# Side-chain changes in a minibinder against a HigB family toxin

Target, a type II toxin-antitoxin HigB family toxin from Bacteroidota: MVVISKTILNHFGLSHSDAADALNEWYEAVKSADWNNLAEIKQTFNSVDYVKNNRYVFNIKGNRYRLVALIFFNVRTVYIKWIGTHAEYDKIENIATIDLKKL

Starting 90-residue binder: DFEPFLEILKDIADDIKNNRGRRNRRDLEEDLEDLRKLLRNLERLDRRLTQQQQGRQQQRQRRRDRRQLRQIIRLAREIIRDVEREIRAD

Predicted structure:
């Protein structure tokens, strides 16, 4: 898949050094993948959740961090929209429908 | 249907413009590499859709898909130019 962009991961890893290696592993796995549906994503990351509106939630470093990405199979693209702690993720009131500009 | 992805590319373009000067050169170069790969994939997809032959009802949907895909390609090229300009301004 094409992954846009590593910038958000690098920035998060600077302020959360325990996430840096796990984020790199996630990034390389996604770049090497060629997913066509959720079932294929789950073969790579068995704990991934589909929410709605192309929005997928990944666990990073066990349950410590959440990564929200939009995945578009027809253009082979993963857009990393948000990353944070589990506690920060739980404060998002409606990840399925929240305006992405506010996330 | 390409409309959802077109809307996301508009958000990406806005994010790049709003964060100009806030990213280091290495991160910009990695983003540029990923964006160039995206553009090549989009251009390849556009060529495949041009070569396919289908019935009249599918031709109307195909024209809309092709129009949306061309909008996406134009926006991806614009994003790439914006990133290239930011790298050169460093």
């Amino acid at each position: 898949m094409v992954v846009i962009s590593k910038t958000i991961l690098n920035h998060f890893g600077l302020s959360h050094s325990d996430a840096a290696d796990a984020l790199n592993e996630w990034y390389e796995a996604v770049k090497s993948a060629d997913w066509n549906n959720l079932a294929e994503i789950k073969q790579t990351f068995n704990s991934v959740d589909y929410v709605k509106n192309n929005r997928y939630v990944f666990n990073i470093k066990g349950n410590r961090y959440r990564l929200v990405a939009l995945i578009f199979f027809n253009v082979r693209t993963v857009y990393i929209k948000w990353i944070g702690t589990h506690a920060e993720y739980d404060k998002i009131e409606n990840i399925a429908t929240i305006d992405l500009k506010k996330l | 249907d390409f409309e959802p992805f077109l809307e996301i590319l508009k958000d990406i373009a806005d994010d790049i413009k709003n964060n100009r000067g806030r990213r280091n050169r290495r991160d910009l170069e990695e983003d540029l590499e990923d964006l160039r790969k995206l553009l090549r994939n989009l251009e390849r997809l556009d060529r495949r859709l041009t070569q396919q032959q289908q019935g009249r009802q599918q031709q109307r949907q195909r024209r809309r898909d092709r129009r949306q895909l061309r909008q996406i390609i134009r926006l991806a090229r614009e994003i790439i130019r914006d990133v290239e300009r930011e790298i050169r301004a460093d």

The site had a largely hydrophobic strand surface, including target Ile4, Leu70, Phe72 and Tyr79, with Val75 in an adjoining loop. Beside it lay a polar patch around target Ser5, Lys6, Thr7 and Asn10. The binder engaged mainly through its first two helices. All structures and outcomes here were computed, and none was tested experimentally.

## Helix 2 across the polar patch and strands

Asp31Thr replaced a binder aspartate that hydrogen-bonded to target Ser5 and Thr7. Predicted binding was about level with the reference, the best design so far and here the starting one. Threonine only grazed those residues, and binder Asp34 lost its bond to target Tyr27, suggesting that these bonds contributed little overall.

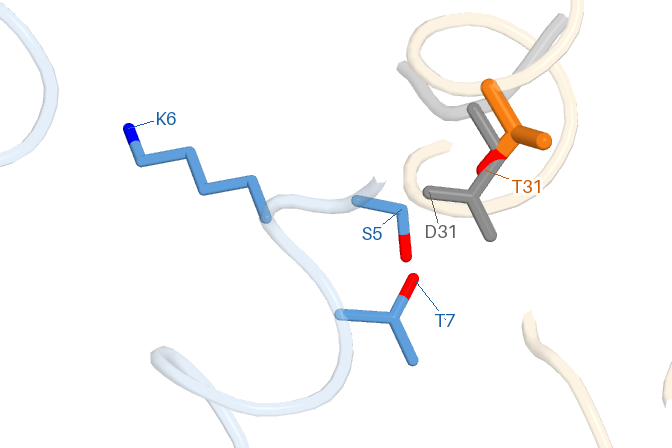
Asp31Thr beside target Ser5, Lys6 and Thr7, with the old side chain gray, the new one orange and target residues blue. These views use one predicted model apiece and draw its polar contacts as dashes; only those that persist from model to model count as bonds in the text.

Binder Leu38, which lightly touched target Val2, Ile4, Val75 and Thr77, was changed in Leu38His. The modelled interaction got much weaker. Histidine packed more closely and hydrogen-bonded to target Thr77 and Tyr79, but those bonds may not have repaid the cost of burying a polar ring among hydrophobic groups.

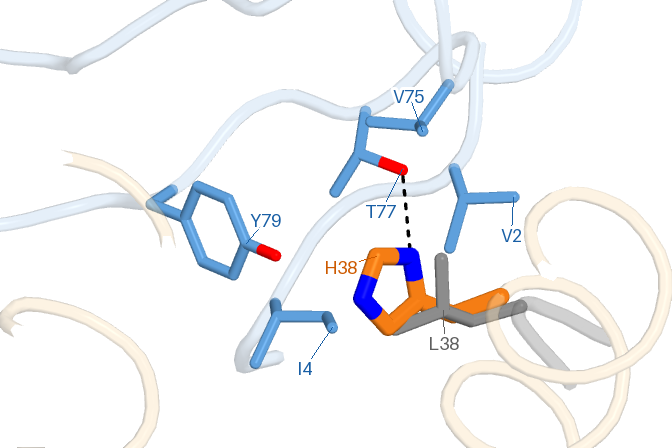
Leu38His with target Val2, Ile4, Val75, Thr77 and Tyr79.

## Helix 1 along the strands

Phe5Val removed a binder ring that rested against target Phe72, Val75 and Thr77. This variant underperformed in silico. Valine retained only Phe72, probably because it was too short to reach across the surface and had no polar group to offer instead.

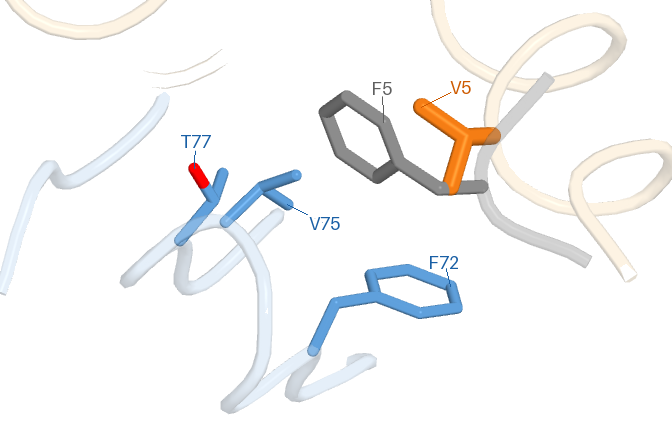
Phe5Val near target Phe72, Val75 and Thr77.

Asp11Glu lengthened a binder side chain that just brushed target Leu100 and Lys101. The calculation had no real preference, so the reference stayed. Glutamate formed a salt bridge with target Lys81, but such pairs often gain little when water competes for both charges.

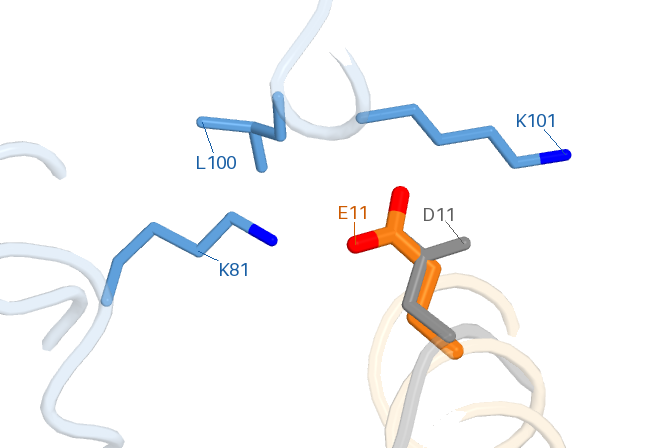
Asp11Glu with target Lys81, Leu100 and Lys101.

Binder Ile8 sat against target Leu70, Phe72 and Tyr79, and Ile8Tyr made it aromatic. The result was expected to be a weaker binder. Tyrosine kept Leu70 and Phe72 but lost Tyr79, suggesting that the large, flat ring fitted this hydrophobic patch less well.

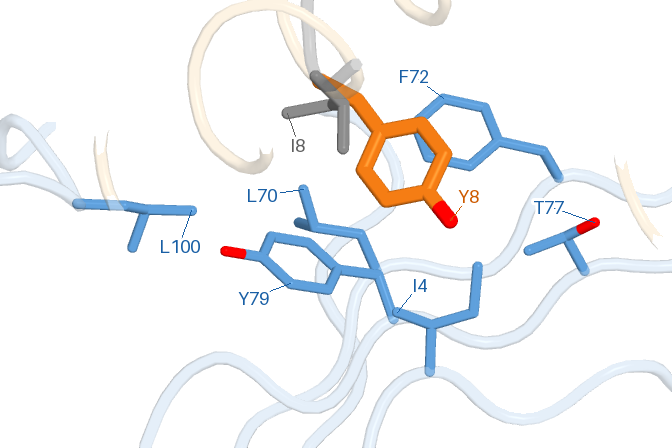
Ile8Tyr among target Leu70, Phe72 and Tyr79.

Ile8Gln put an amide against the same three target residues. It was predicted to bind worse. Glutamine kept Leu70 and Tyr79, left Phe72 and hydrogen-bonded to target Lys81. Together, the two variants suggested that position 8 suited a compact, nonpolar side chain.

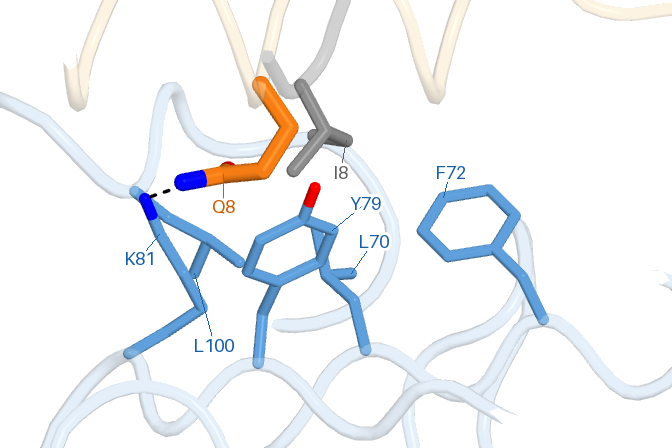
Ile8Gln with target Leu70, Phe72, Tyr79 and Lys81.

## Helix 2 from target Ser5 to Val75

Asp31Asn took the charge off the binder residue bonded to target Ser5 and Thr7. The modelled interaction was about as strong as before. Asparagine made only glancing contact with them, so the negative charge appeared dispensable.

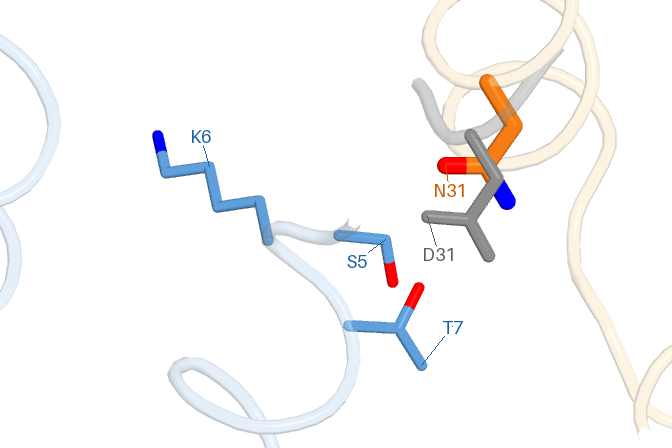
Asp31Asn beside target Ser5, Lys6 and Thr7.

Leu42Phe enlarged a binder residue that leaned on target Val75. The calculation strongly disfavored it. Phenylalanine still touched Val75, while binder Asp1 and Phe2 came away from the loop carrying it. Those contacts had also vanished harmlessly with Asp31Asn, so the ring's bulk was a likelier cause.

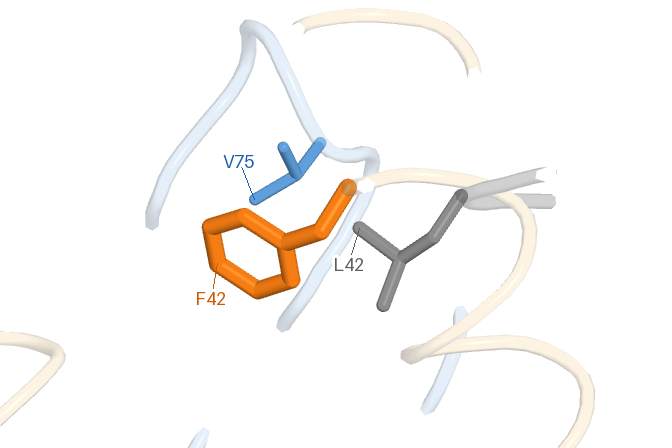
Leu42Phe against target Val75.

Leu38Pro placed proline in binder helix 2, where leucine had skimmed target Val2, Ile4, Val75 and Thr77. This variant was predicted to bind far worse, and no reliable bound arrangement emerged. Proline cannot donate a backbone hydrogen bond and probably disrupted the helix.

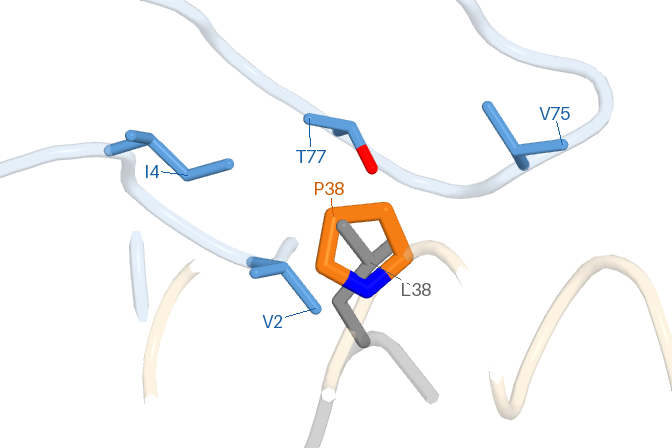
Leu38Pro with target Val2, Ile4, Val75 and Thr77.

Asp31Gln swapped the binder's partner for target Ser5 and Thr7 for a longer amide. It performed much like the reference in silico. Glutamine made only faint contact with Ser5, further evidence that this position tolerated different polar side chains.

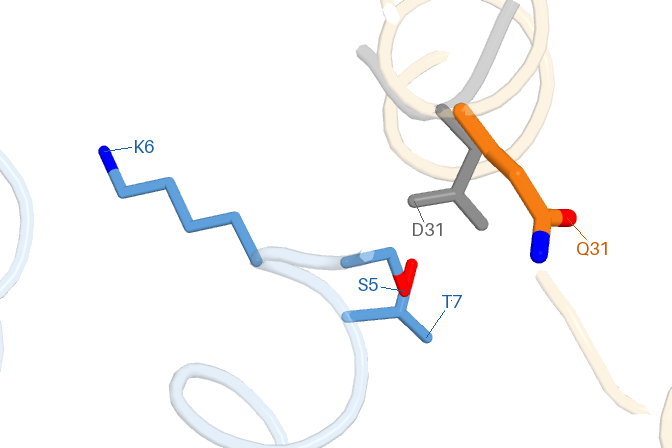
Asp31Gln beside target Ser5, Lys6 and Thr7.

Leu42Met offered target Val75 a flexible, unbranched neighbor in place of the binder's leucine. The modelled interaction got weaker, though less so than with phenylalanine. Methionine kept the contact, so hydrophobicity alone seemed insufficient, and leucine's shape may have mattered. The starting design remained the reference.

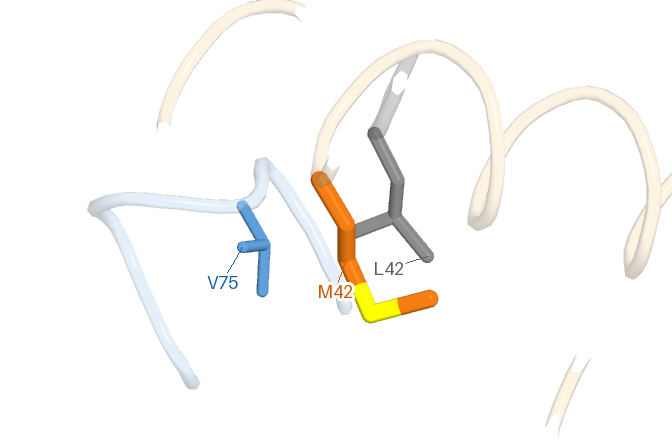
Leu42Met against target Val75.

## The binder loop and the polar patch

Arg23Tyr changed a residue in the loop between the binder's first two helices, where arginine lay against target Thr7. This variant outperformed the starting design in silico and became the reference. Tyrosine also lay on Thr7, and new packing joined binder Glu30 to target Lys6, Asp31 to target Ser5, and Pro4 to target Phe72. Binder Asp1 and Phe2 let go of the target.

A rigid ring may have covered threonine's methyl group better, and removing a positive charge near target Lys6 may also have helped.

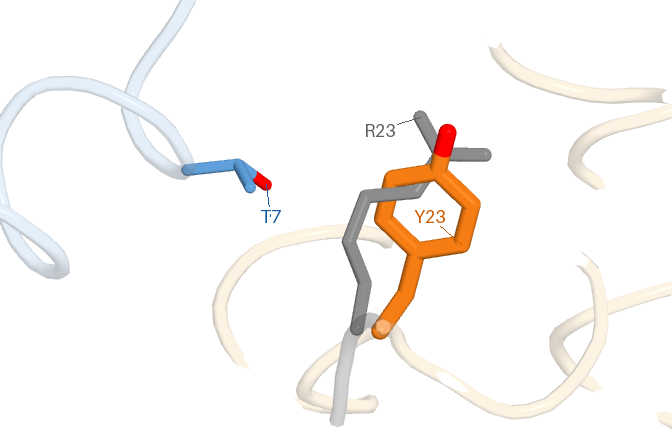
Arg23Tyr next to target Thr7.

On this background, Glu30His replaced a binder glutamate that packed against target Lys6. Predicted binding hardly moved, and the change was not kept. Histidine made the same contact, suggesting that opposite charge was not essential there.

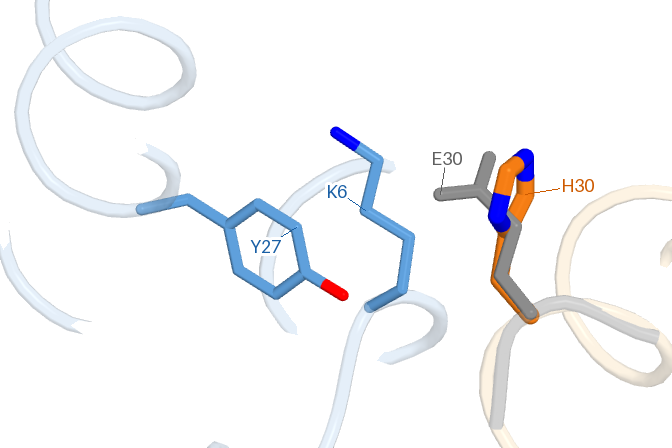
Glu30His with target Lys6 and Tyr27.

## Around target Phe72 and Val75

Pro4Ile altered a residue near the start of binder helix 1 that now touched target Phe72. It was disfavored by the calculation. Isoleucine kept that contact, but binder Phe5 lost target Thr77, and binder Lys37 came near the like-charged target Lys31. Proline often suits a helix's first turn and may have helped position this one.

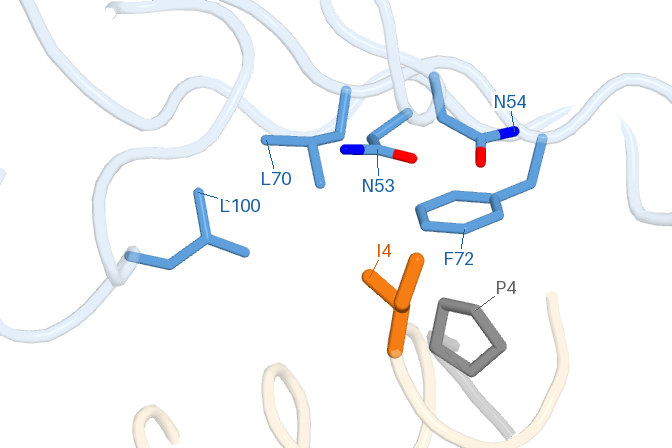
Pro4Ile near target Leu70, Phe72 and Leu100.

Leu42Asn made the binder residue beside target Val75 small and polar. This variant was expected to be a weaker binder. Asparagine still touched Val75, but farther away binder Tyr23 and Asp31 lost contacts with target Thr7. Every replacement at position 42 had kept Val75, so that contact did not explain their outcomes. Leucine may also have supported the binder's own helix packing.

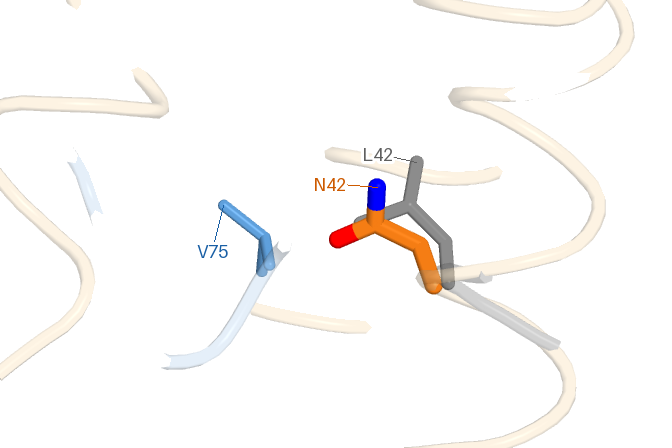
Leu42Asn against target Val75.

Phe5Gln put an amide where the binder's ring had covered target Phe72, Val75 and Thr77. The modelled interaction got stronger, and this variant, carrying Arg23Tyr too, became the reference. Glutamine packed against target Phe72 and Tyr79 and hydrogen-bonded to Tyr79. Binder Asp11 gained a salt bridge to target Lys81 and binder Leu35 met target Ile4, although binder Ile8 and Ile12 each gave up some packing.

Valine had also lost Val75 and Thr77, on the earlier background, so glutamine's advantage plausibly came from its reach and its ability to pair with the tyrosine hydroxyl.

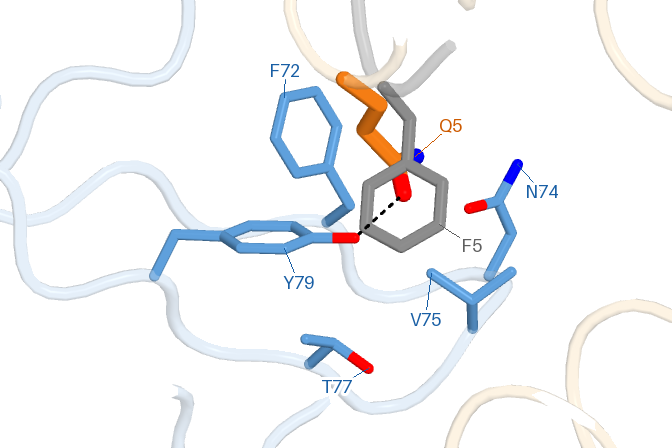
Phe5Gln with target Phe72, Val75, Thr77 and Tyr79.

## Beside target Lys6

Glu30His was tried on the new reference, where the binder's glutamate still rested on target Lys6. Again the calculation barely distinguished them, and glutamate stayed. Histidine preserved the packing, consistent with a tolerant position.

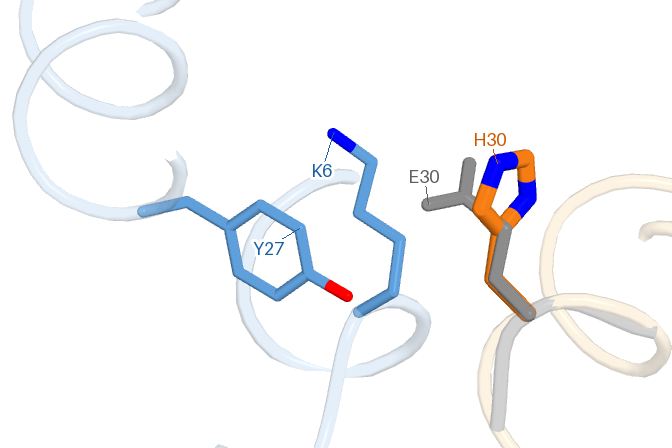
Glu30His near target Lys6 and Tyr27.

## What the target wants from a binder

The best design overall carried Phe5Gln/Arg23Tyr. It had a confidently modelled interface and was predicted to bind better than the starting design.

Its sequence: DFEPQLEILKDIADDIKNNRGRYNRRDLEEDLEDLRKLLRNLERLDRRLTQQQQGRQQQRQRRRDRRQLRQIIRLAREIIRDVEREIRAD

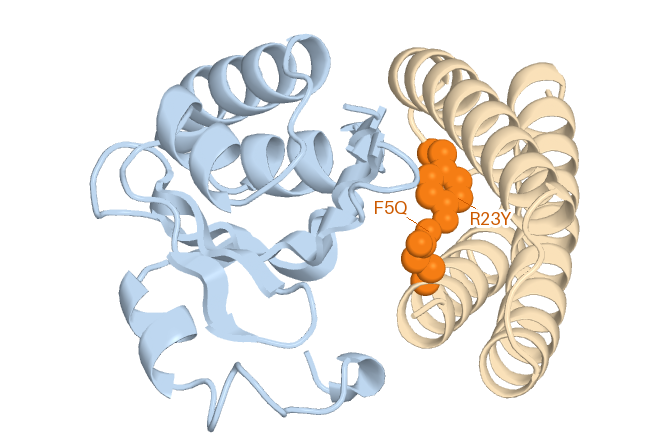
The whole final complex, with the target pale blue, the binder pale orange and the changed side chains as orange spheres.

Along the strands and adjoining loop, the predictions favored medium-sized aliphatic binder residues: Ile8 against target Leu70 and Tyr79, Leu38 against target Thr77 and Tyr79, and Leu42. Leu42 no longer packed on the target in the best design, where binder Asn41 and Leu45 met target Val75, so its role may have been partly structural. Position 5 did best with a long polar side chain that could bond to target Tyr79, and proline was preferred to isoleucine at position 4.

At the polar patch, the predictions favored tyrosine over arginine at binder position 23, against target Thr7. Binder Asp27 and Asp34 hydrogen-bonded to target Asn10 and Tyr27, respectively, but were never varied. Binder positions 11, 30 and 31 accepted the polar alternatives tried without a computed gain.

The calculations argued against rings or polar groups at binder positions 8, 38 and 42, methionine at 42, a short nonpolar side chain at 5, and proline within helix 2. An added hydrogen bond or salt bridge did not by itself improve predicted binding, and it seemed to help only where the side chain also suited its surroundings.